Designing a minibinder against a DUF1801 protein

The target was a DUF1801 domain-containing protein from Flavobacteriaceae.

Target sequence: MVNHQSKIYEQLLKISDEQKQQDCFTLLDLMAEITGEEPKLWHGQMIGFGSYSYKYNSGREGEWFLTGFCPRKNNLVIYIVAGFKAYDEILADFGVYKTGSSCLYINALKDIKMDKLKLLIEKSVQHMRTKYNIKV

Starting minibinder sequence: QRILELAEEHLEELENESDDGIEHGVPMIPILFFADVDIYLENSDDEEQSAYIQEKMSEIQALFEELKTAKGDKKAAIIKEIKEELREIYAAQ

A model of the two together, with the target as the first chain:
Amino acid sequence: MVNHQSKIYEQLLKISDEQKQQDCFTLLDLMAEITGEEPKLWHGQMIGFGSYSYKYNSGREGEWFLTGFCPRKNNLVIYIVAGFKAYDEILADFGVYKTGSSCLYINALKDIKMDKLKLLIEKSVQHMRTKYNIKV
Amino acid sequence: QRILELAEEHLEELENESDDGIEHGVPMIPILFFADVDIYLENSDDEEQSAYIQEKMSEIQALFEELKTAKGDKKAAIIKEIKEELREIYAAQ
Repeated sequence: MVNHQSKIYEQLLKISDEQKQQDCFTLLDLMAEITGEEPKLWHGQMIGFGSYSYKYNSGREGEWFLTGFCPRKNNLVIYIVAGFKAYDEILADFGVYKTGSSCLYINALKDIKMDKLKLLIEKSVQHMRTKYNIKV
Repeated sequence: QRILELAEEHLEELENESDDGIEHGVPMIPILFFADVDIYLENSDDEEQSAYIQEKMSEIQALFEELKTAKGDKKAAIIKEIKEELREIYAAQ
């Protein structure tokens, strides 16, 4: 793999919507701060931070990121890998969003409570690190 | 497509897992698949097909949430349904 940060910056700088571009750099800084990890490109488009390893009973292994985001044409996707089941109180009065399985969809960071977003990411990352015995 | 095959391989692994293994690949599979389908939808001008695919994606998201706590026969039934829905999305493209 080539330098991930250089390629990530190149992709983000191509975003023509200035608000979306700024939101992406805000997310980049926030997730690096929370995880203490450098960003990596996953599958050419997802910006992921940290990793955990998994192993199926068959012996098949893999890795996945602890958290991340991806700018999309019409929204931003934030990856809350631990899911949303335990975080209903954080999501109360969170702002304008939709959730899928481990995916948080927003239009812009101004539409949500940033302190709650930070807490959501922190709790999800902590959960995954505890579950997979990852040292910080 | 390659992402569909990867998703089905992980679903096969989950089908053979004990209940403790369910969380391993569950967040990864929808994230990967949705990313691939999102790119397809961004480049599509077929609004009826796009709406169909988006509805199917919503159904799959709900199934993945149910899968996180499913056990035994319920787990197997949910995995089977996810595979069928994924294949329908692929066939619609």

Every structure and binding outcome described here was predicted by computer, and none was measured in an experiment.

The first variant made three replacements in the binder, Glu13Lys, Ala35Leu and Glu42Arg, and was predicted to bind far worse than the starting design. Glu13, in the first helix, had rested against the target's Tyr56 and Arg60 and hydrogen-bonded to its Ser58. In the second helix, Glu42 had formed a salt bridge with target Arg72, which Ala35 only grazed. The variant could not be placed reliably on the target, but putting positive charges beside two arginines plausibly turned attraction into repulsion.

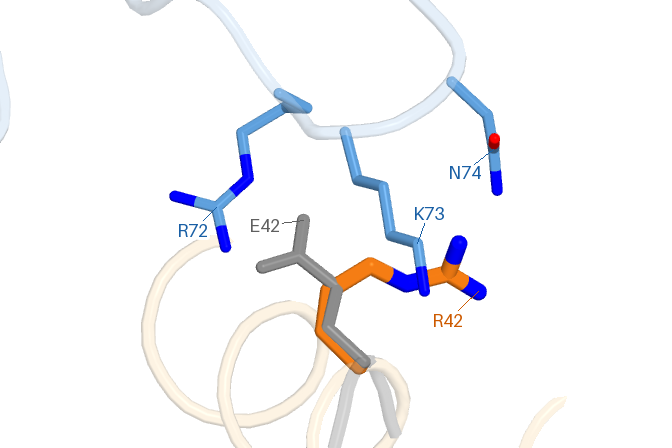
Glu42Arg overlaid on the earlier pose near target Arg72, Lys73 and Asn74, with the old side chain gray, the new one orange and target residues blue. Throughout, dashed lines are the polar contacts of just the one model drawn; the description keeps to bonds found in a majority of the models.

With Glu13Trp, Gln61His and Phe64Ser, the modelled interaction became much weaker, and no trustworthy complex emerged. In the binder's third helix, Gln61 had hydrogen-bonded to target Tyr105, while Phe64 had brushed target Ser101. Losing the acid at position 13 was one possible cause, though removing a large hydrophobic residue could also have unsettled the binder's fold.

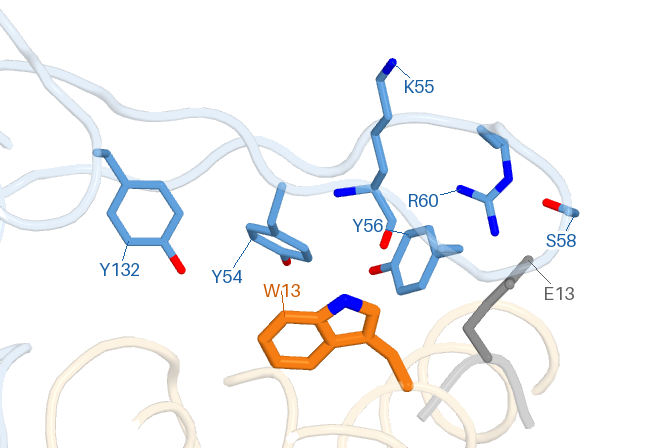
Glu13Trp with target Tyr54, Tyr56, Ser58 and Arg60.

Asn16Gln, in the first helix, left predicted binding about the same. Asn16 had only skimmed target Asn57, and the longer glutamine found no lasting partner. The starting design remained the running best.

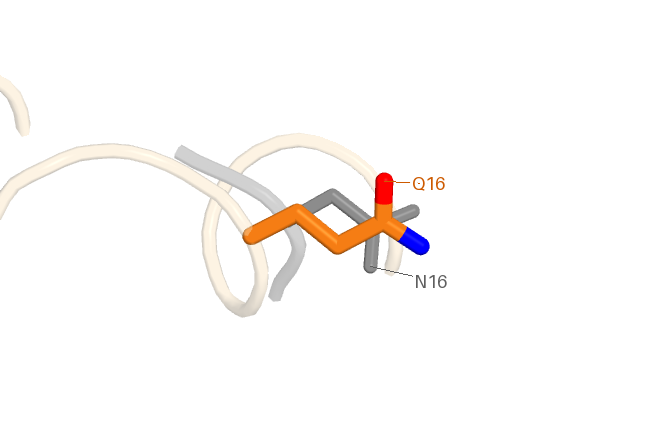
Asn16Gln, with no target residue close enough to be drawn.

A variant carrying Met28Phe, Leu32Ser and Thr69Tyr was far less likely to bind, by the model. On the second helix, Met28 had lain against target Tyr54 and Trp64, and Leu32 against target His43 and Trp64, whereas Thr69 hardly reached the target. The new binding arrangement was uncertain. A rigid ring and a small polar serine may have fitted this aromatic patch less well than the flexible, greasy originals.

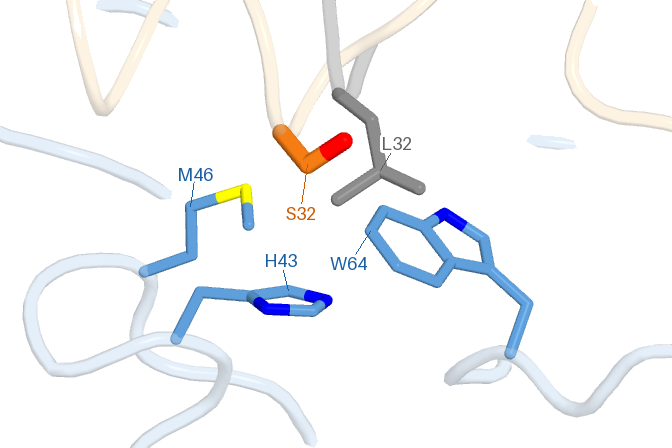
Leu32Ser beside target His43, Met46 and Trp64.

Pairing Glu13Met with Glu23Thr sharply weakened the modelled interaction and left the binder without a dependable position. Glu23 had made a salt bridge to target Lys131, which threonine could not reproduce. Methionine offered similar reach to Glu13 but no carboxylate for target Ser58. Either loss could have been responsible.

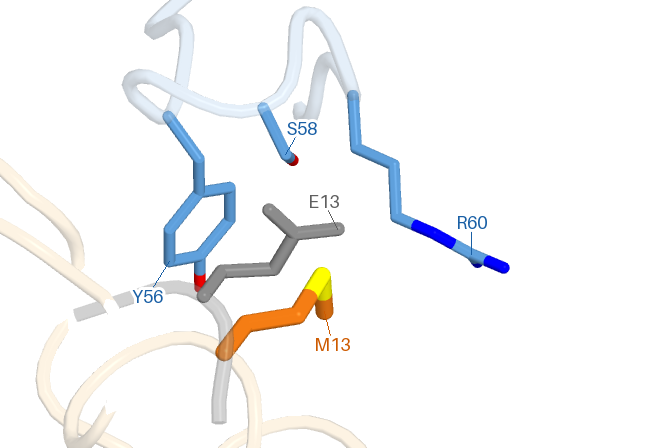
Glu13Met with target Tyr56, Ser58 and Arg60.

Gly25His, in the second helix, was predicted to bind better. With no side chain, glycine had made only glancing contact with target Tyr56. Histidine settled against the target's Tyr54 and Tyr56 and hydrogen-bonded to its Tyr132. As the sole replacement it earned the credit, probably because a polar ring suited tyrosines, which offer both aromatic surface and hydrogen-bonding groups. This variant became the running best.

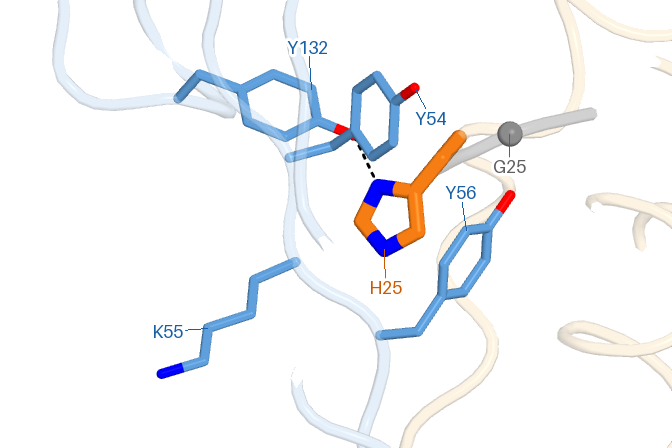
Gly25His among target Tyr54, Lys55, Tyr56 and Tyr132.

On that background, His10Val and Glu13Ile made predicted binding far worse. Binder His10 had both contacted and hydrogen-bonded to target Tyr54 and Tyr56, one helical turn from Glu13 and its bond to target Ser58. There was no reliable new complex to inspect, but neither branched hydrocarbon side chain could make those bonds, which suggested that this patch needed polar groups as well as packing.

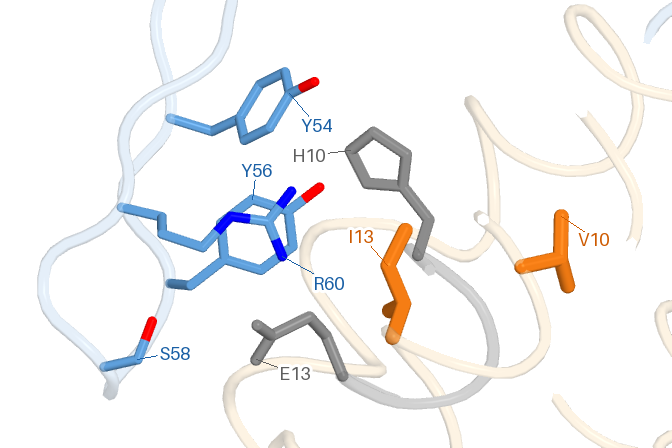
Glu13Ile and His10Val near target Tyr54, Tyr56, Ser58 and Arg60.

Pro27Asn, Ala35Tyr and Asp38Glu, all in the second helix, strengthened the modelled interaction. Pro27 had simply leaned on target Val81. Asn27 hydrogen-bonded to the backbone of target Val81 and Ala82, and through its own backbone to target Ser102. Where Ala35 had scarcely reached the target, Tyr35 lay against its Met46 and Cys70 and bonded to its Gln45 backbone. Glu38 kept the aspartate's salt bridge to target Arg72 and, being one carbon longer, also touched and hydrogen-bonded to target Tyr105. Each replacement added contacts, so none could be singled out, and all three entered the running best.

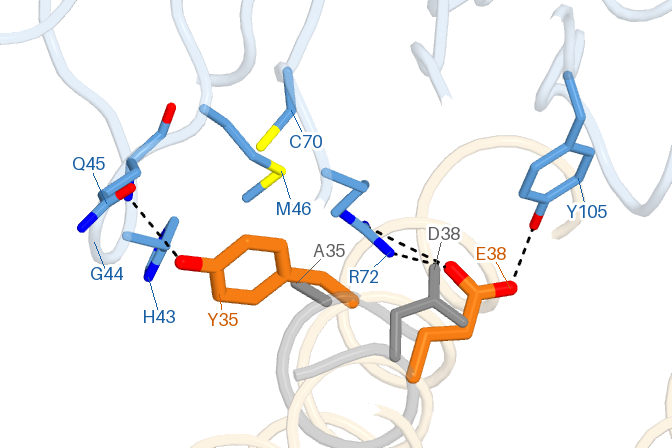
Ala35Tyr and Asp38Glu with target Gln45, Met46, Cys70, Arg72 and Tyr105.

Next came Glu9Lys, Ile29Val and Glu38Leu, which the model made much less likely to bind. Binder Glu9 had formed a salt bridge with target Arg60, and lysine put a positive charge beside that arginine. Leu38 gave up the bonds to target Arg72 and Tyr105, while Val29 lost only a faint contact with target Tyr56. The two missing acids seemed the likeliest explanation.

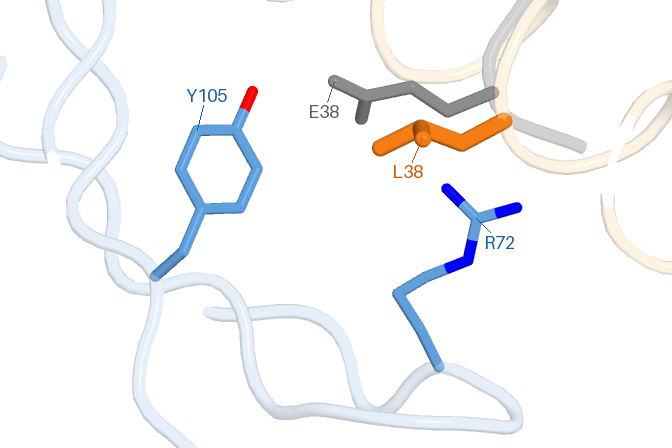
Glu38Leu beside target Arg72 and Tyr105.

The combination of Asn27Met, Phe34Asn and Glu42Tyr was predicted to bind far worse. Met27 kept the backbone bond to target Ser102 but merely rested on target Val81 and Ala82, without hydrogen-bonding to them. Position 34 traded an aromatic contact with target Ser101 for a smaller side chain against target Cys103, and Tyr42 touched target Lys73 but no longer Arg72. Lost hydrogen bonds, hydrophobic bulk and negative charge may all have contributed.

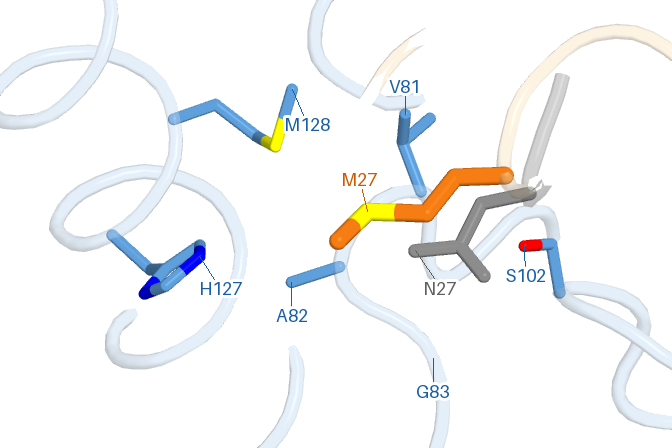
Asn27Met with target Val81, Ala82, Gly83 and Ser102.

When Glu13Val, Ile29Trp and Glu42Trp were introduced, the modelled interaction grew much weaker and the binder's placement became uncertain. Glu13 had sat against target Tyr56 and Arg60, and Glu42 against target Arg72 and Lys73, so two acids had again left basic surroundings. Tryptophan might also have crowded position 29, where isoleucine had just reached target Tyr56.

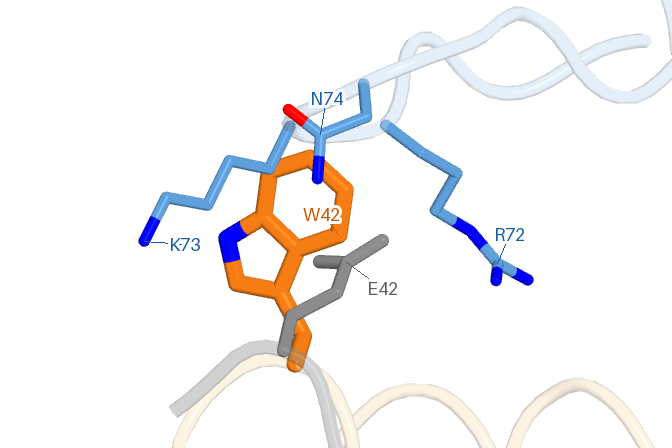
Glu42Trp overlaid on the earlier pose near target Arg72, Lys73 and Asn74.

Pro30Ala with Glu65Asn was predicted to bind far better and became the running best. Ala30 made less contact with target Ser101 than proline had, while Asn65, in the third helix, hydrogen-bonded to that serine where glutamate had had no stable partner. Elsewhere, binder Ile3, Asn27 and Ile31 gained contacts with target His43, Ser102 and Phe65, respectively. Proline disrupts a helix's backbone hydrogen bonds, so removing it may have let the second helix seat better, but the two replacements were never tested apart.

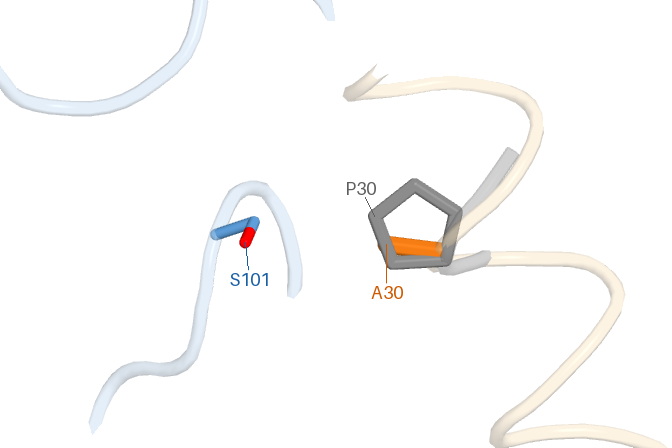
Pro30Ala next to target Ser101.

Near the binder's amino terminus, Arg2Ile and Leu4Glu weakened the modelled interaction. Neither original residue had held a persistent target contact, and of the new pair only Ile2 brushed target His43, so local contacts did not explain the result. Farther away, binder Ile31 lost its packing against target Phe65, Glu42 its packing against target Arg72, and Asn65 its bond to target Ser101, hinting at a shift in how the binder sat.

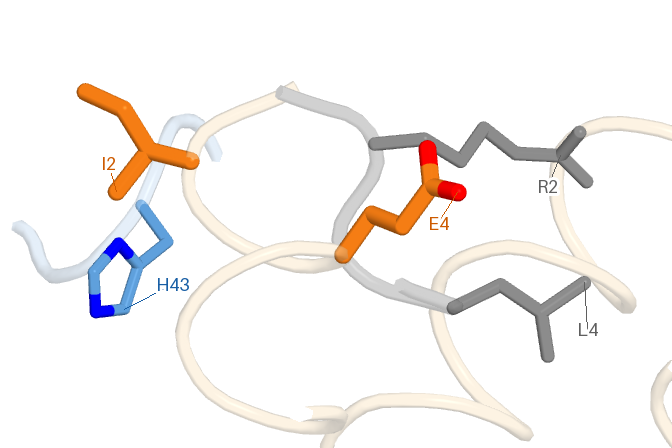
Arg2Ile and Leu4Glu with target His43, the old binder overlaid on the new pose.

By the model, Ile31Leu with Glu38Gln was less likely to bind. Leu31 stayed against the target's Trp64, Phe65 and Tyr79, exchanging its Ser102 for Cys103. Neutral Gln38 hydrogen-bonded to target Asn75 but lost the salt bridge to target Arg72 and the contacts with target Tyr105. The larger disturbance was at position 38, although leucine's different branching could also have mattered.

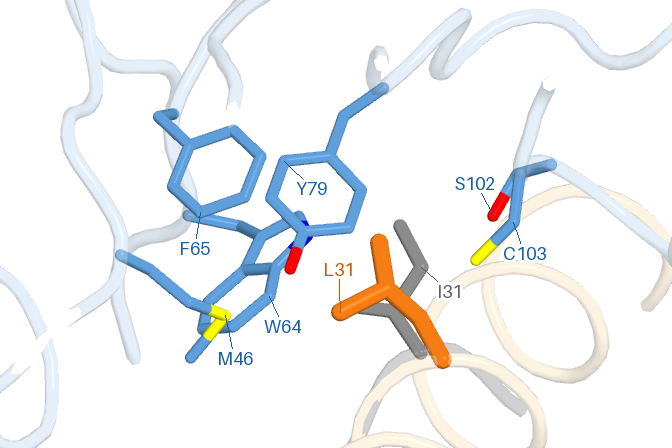
Ile31Leu among target Trp64, Phe65, Tyr79, Ser102 and Cys103.

Gln1Ser, His24Leu and Gln61Asn produced no clear change in predicted binding, and the running best stood. Position 1 had no regular target partner either way. Leu24 lost histidine's contact and hydrogen bond with target His127 but still lay against target Met128 and Lys131. Asn61 stayed on target Gly100 and bonded to the backbone of target Ser101. The retained packing may have been enough.

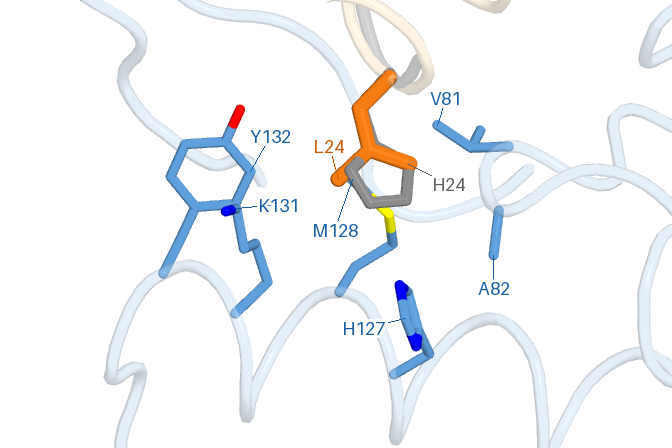
His24Leu with target His127, Met128, Lys131 and Tyr132.

Combined with Ile39Val, His24Leu left the modelled interaction about as strong as before, and neither was kept. Leu24 made the same contacts as in the previous variant, and Val39, like isoleucine, only grazed target Gln45 and Arg72. Binder Glu38 lost its salt bridge to target Arg72, and Gln61 and Asn65 their bonds to target Ser101, which suggested that these were not indispensable. A new bond from binder Lys68 to that serine may have compensated.

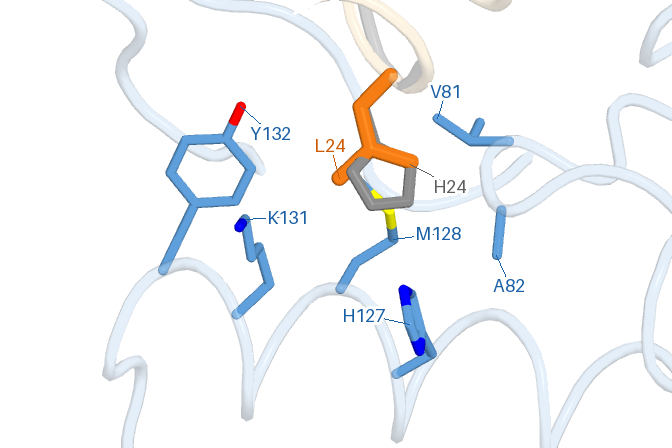
His24Leu near target Val81, Ala82, His127, Met128 and Lys131.

A variant with Asn16Ser, Glu38Asp and Glu42Arg was predicted to bind worse. Ser16 preserved a backbone hydrogen bond to target Asn57. The shorter Asp38 kept the salt bridge to target Arg72 but no longer reached target Tyr105. Arg42 found a hydrogen bond to target Gln45 while losing contact with target Arg72 and a bond to the backbone of target Lys73. Reduced reach and a positive charge near basic residues were both plausible causes.

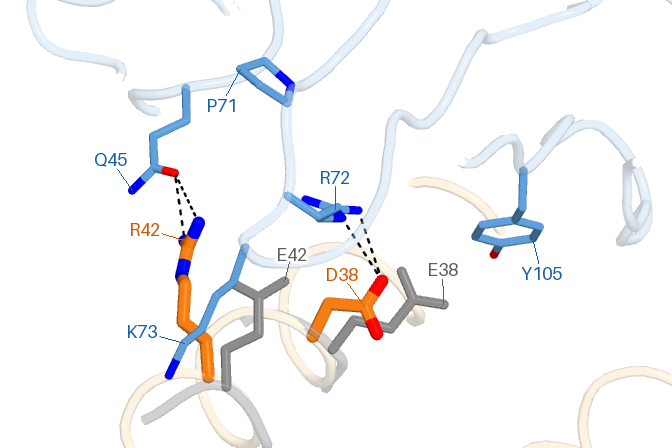
Glu42Arg and Glu38Asp with target Gln45, Arg72, Lys73 and Tyr105.

The best design overall carried Gly25His, Pro27Asn, Pro30Ala, Ala35Tyr, Asp38Glu and Glu65Asn. It was predicted to bind far better than the starting design, with a confidently modelled interface.

Final minibinder sequence: QRILELAEEHLEELENESDDGIEHHVNMIAILFFYDVEIYLENSDDEEQSAYIQEKMSEIQALFNELKTAKGDKKAAIIKEIKEELREIYAAQ

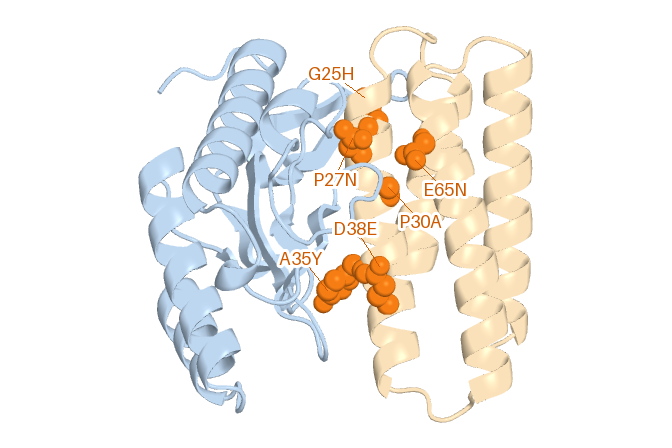
The whole final complex, with the target pale blue, the binder pale orange and side chains that differ from the start as orange spheres.

Taken together, the predictions favored a second helix with a hydrophobic center and polar contacts around it. Binder Met28, Ile31 and Leu32 covered the aromatic patch around target Trp64, and Tyr35 extended the coverage to target Met46 and Cys70. His25, against target Tyr54 and Tyr56, was the only gain traced to a single replacement. The favored combinations also had a hydrogen-bonding asparagine at 27 and a small alanine at 30 in place of prolines, with polar third-helix residues, including Asn65, facing target Ser101.

Around that center, the predictions favored acids opposite the target's basic residues: binder Glu9 and Glu13 near target Arg60, and Glu38 and Glu42 near target Arg72, with glutamate at 38 long enough to reach target Tyr105. Binder His10 supplied another polar ring for the target's tyrosines. Every variant that removed one of those acids, or replaced His10, Met28 or Leu32, was predicted to bind worse, although each carried other replacements too. Charge reversals and hydrophobic replacements at the acidic positions were therefore the main things to avoid, while the modest changes tried at binder positions 1, 24 and 39, along with Asn16Gln, made little predicted difference.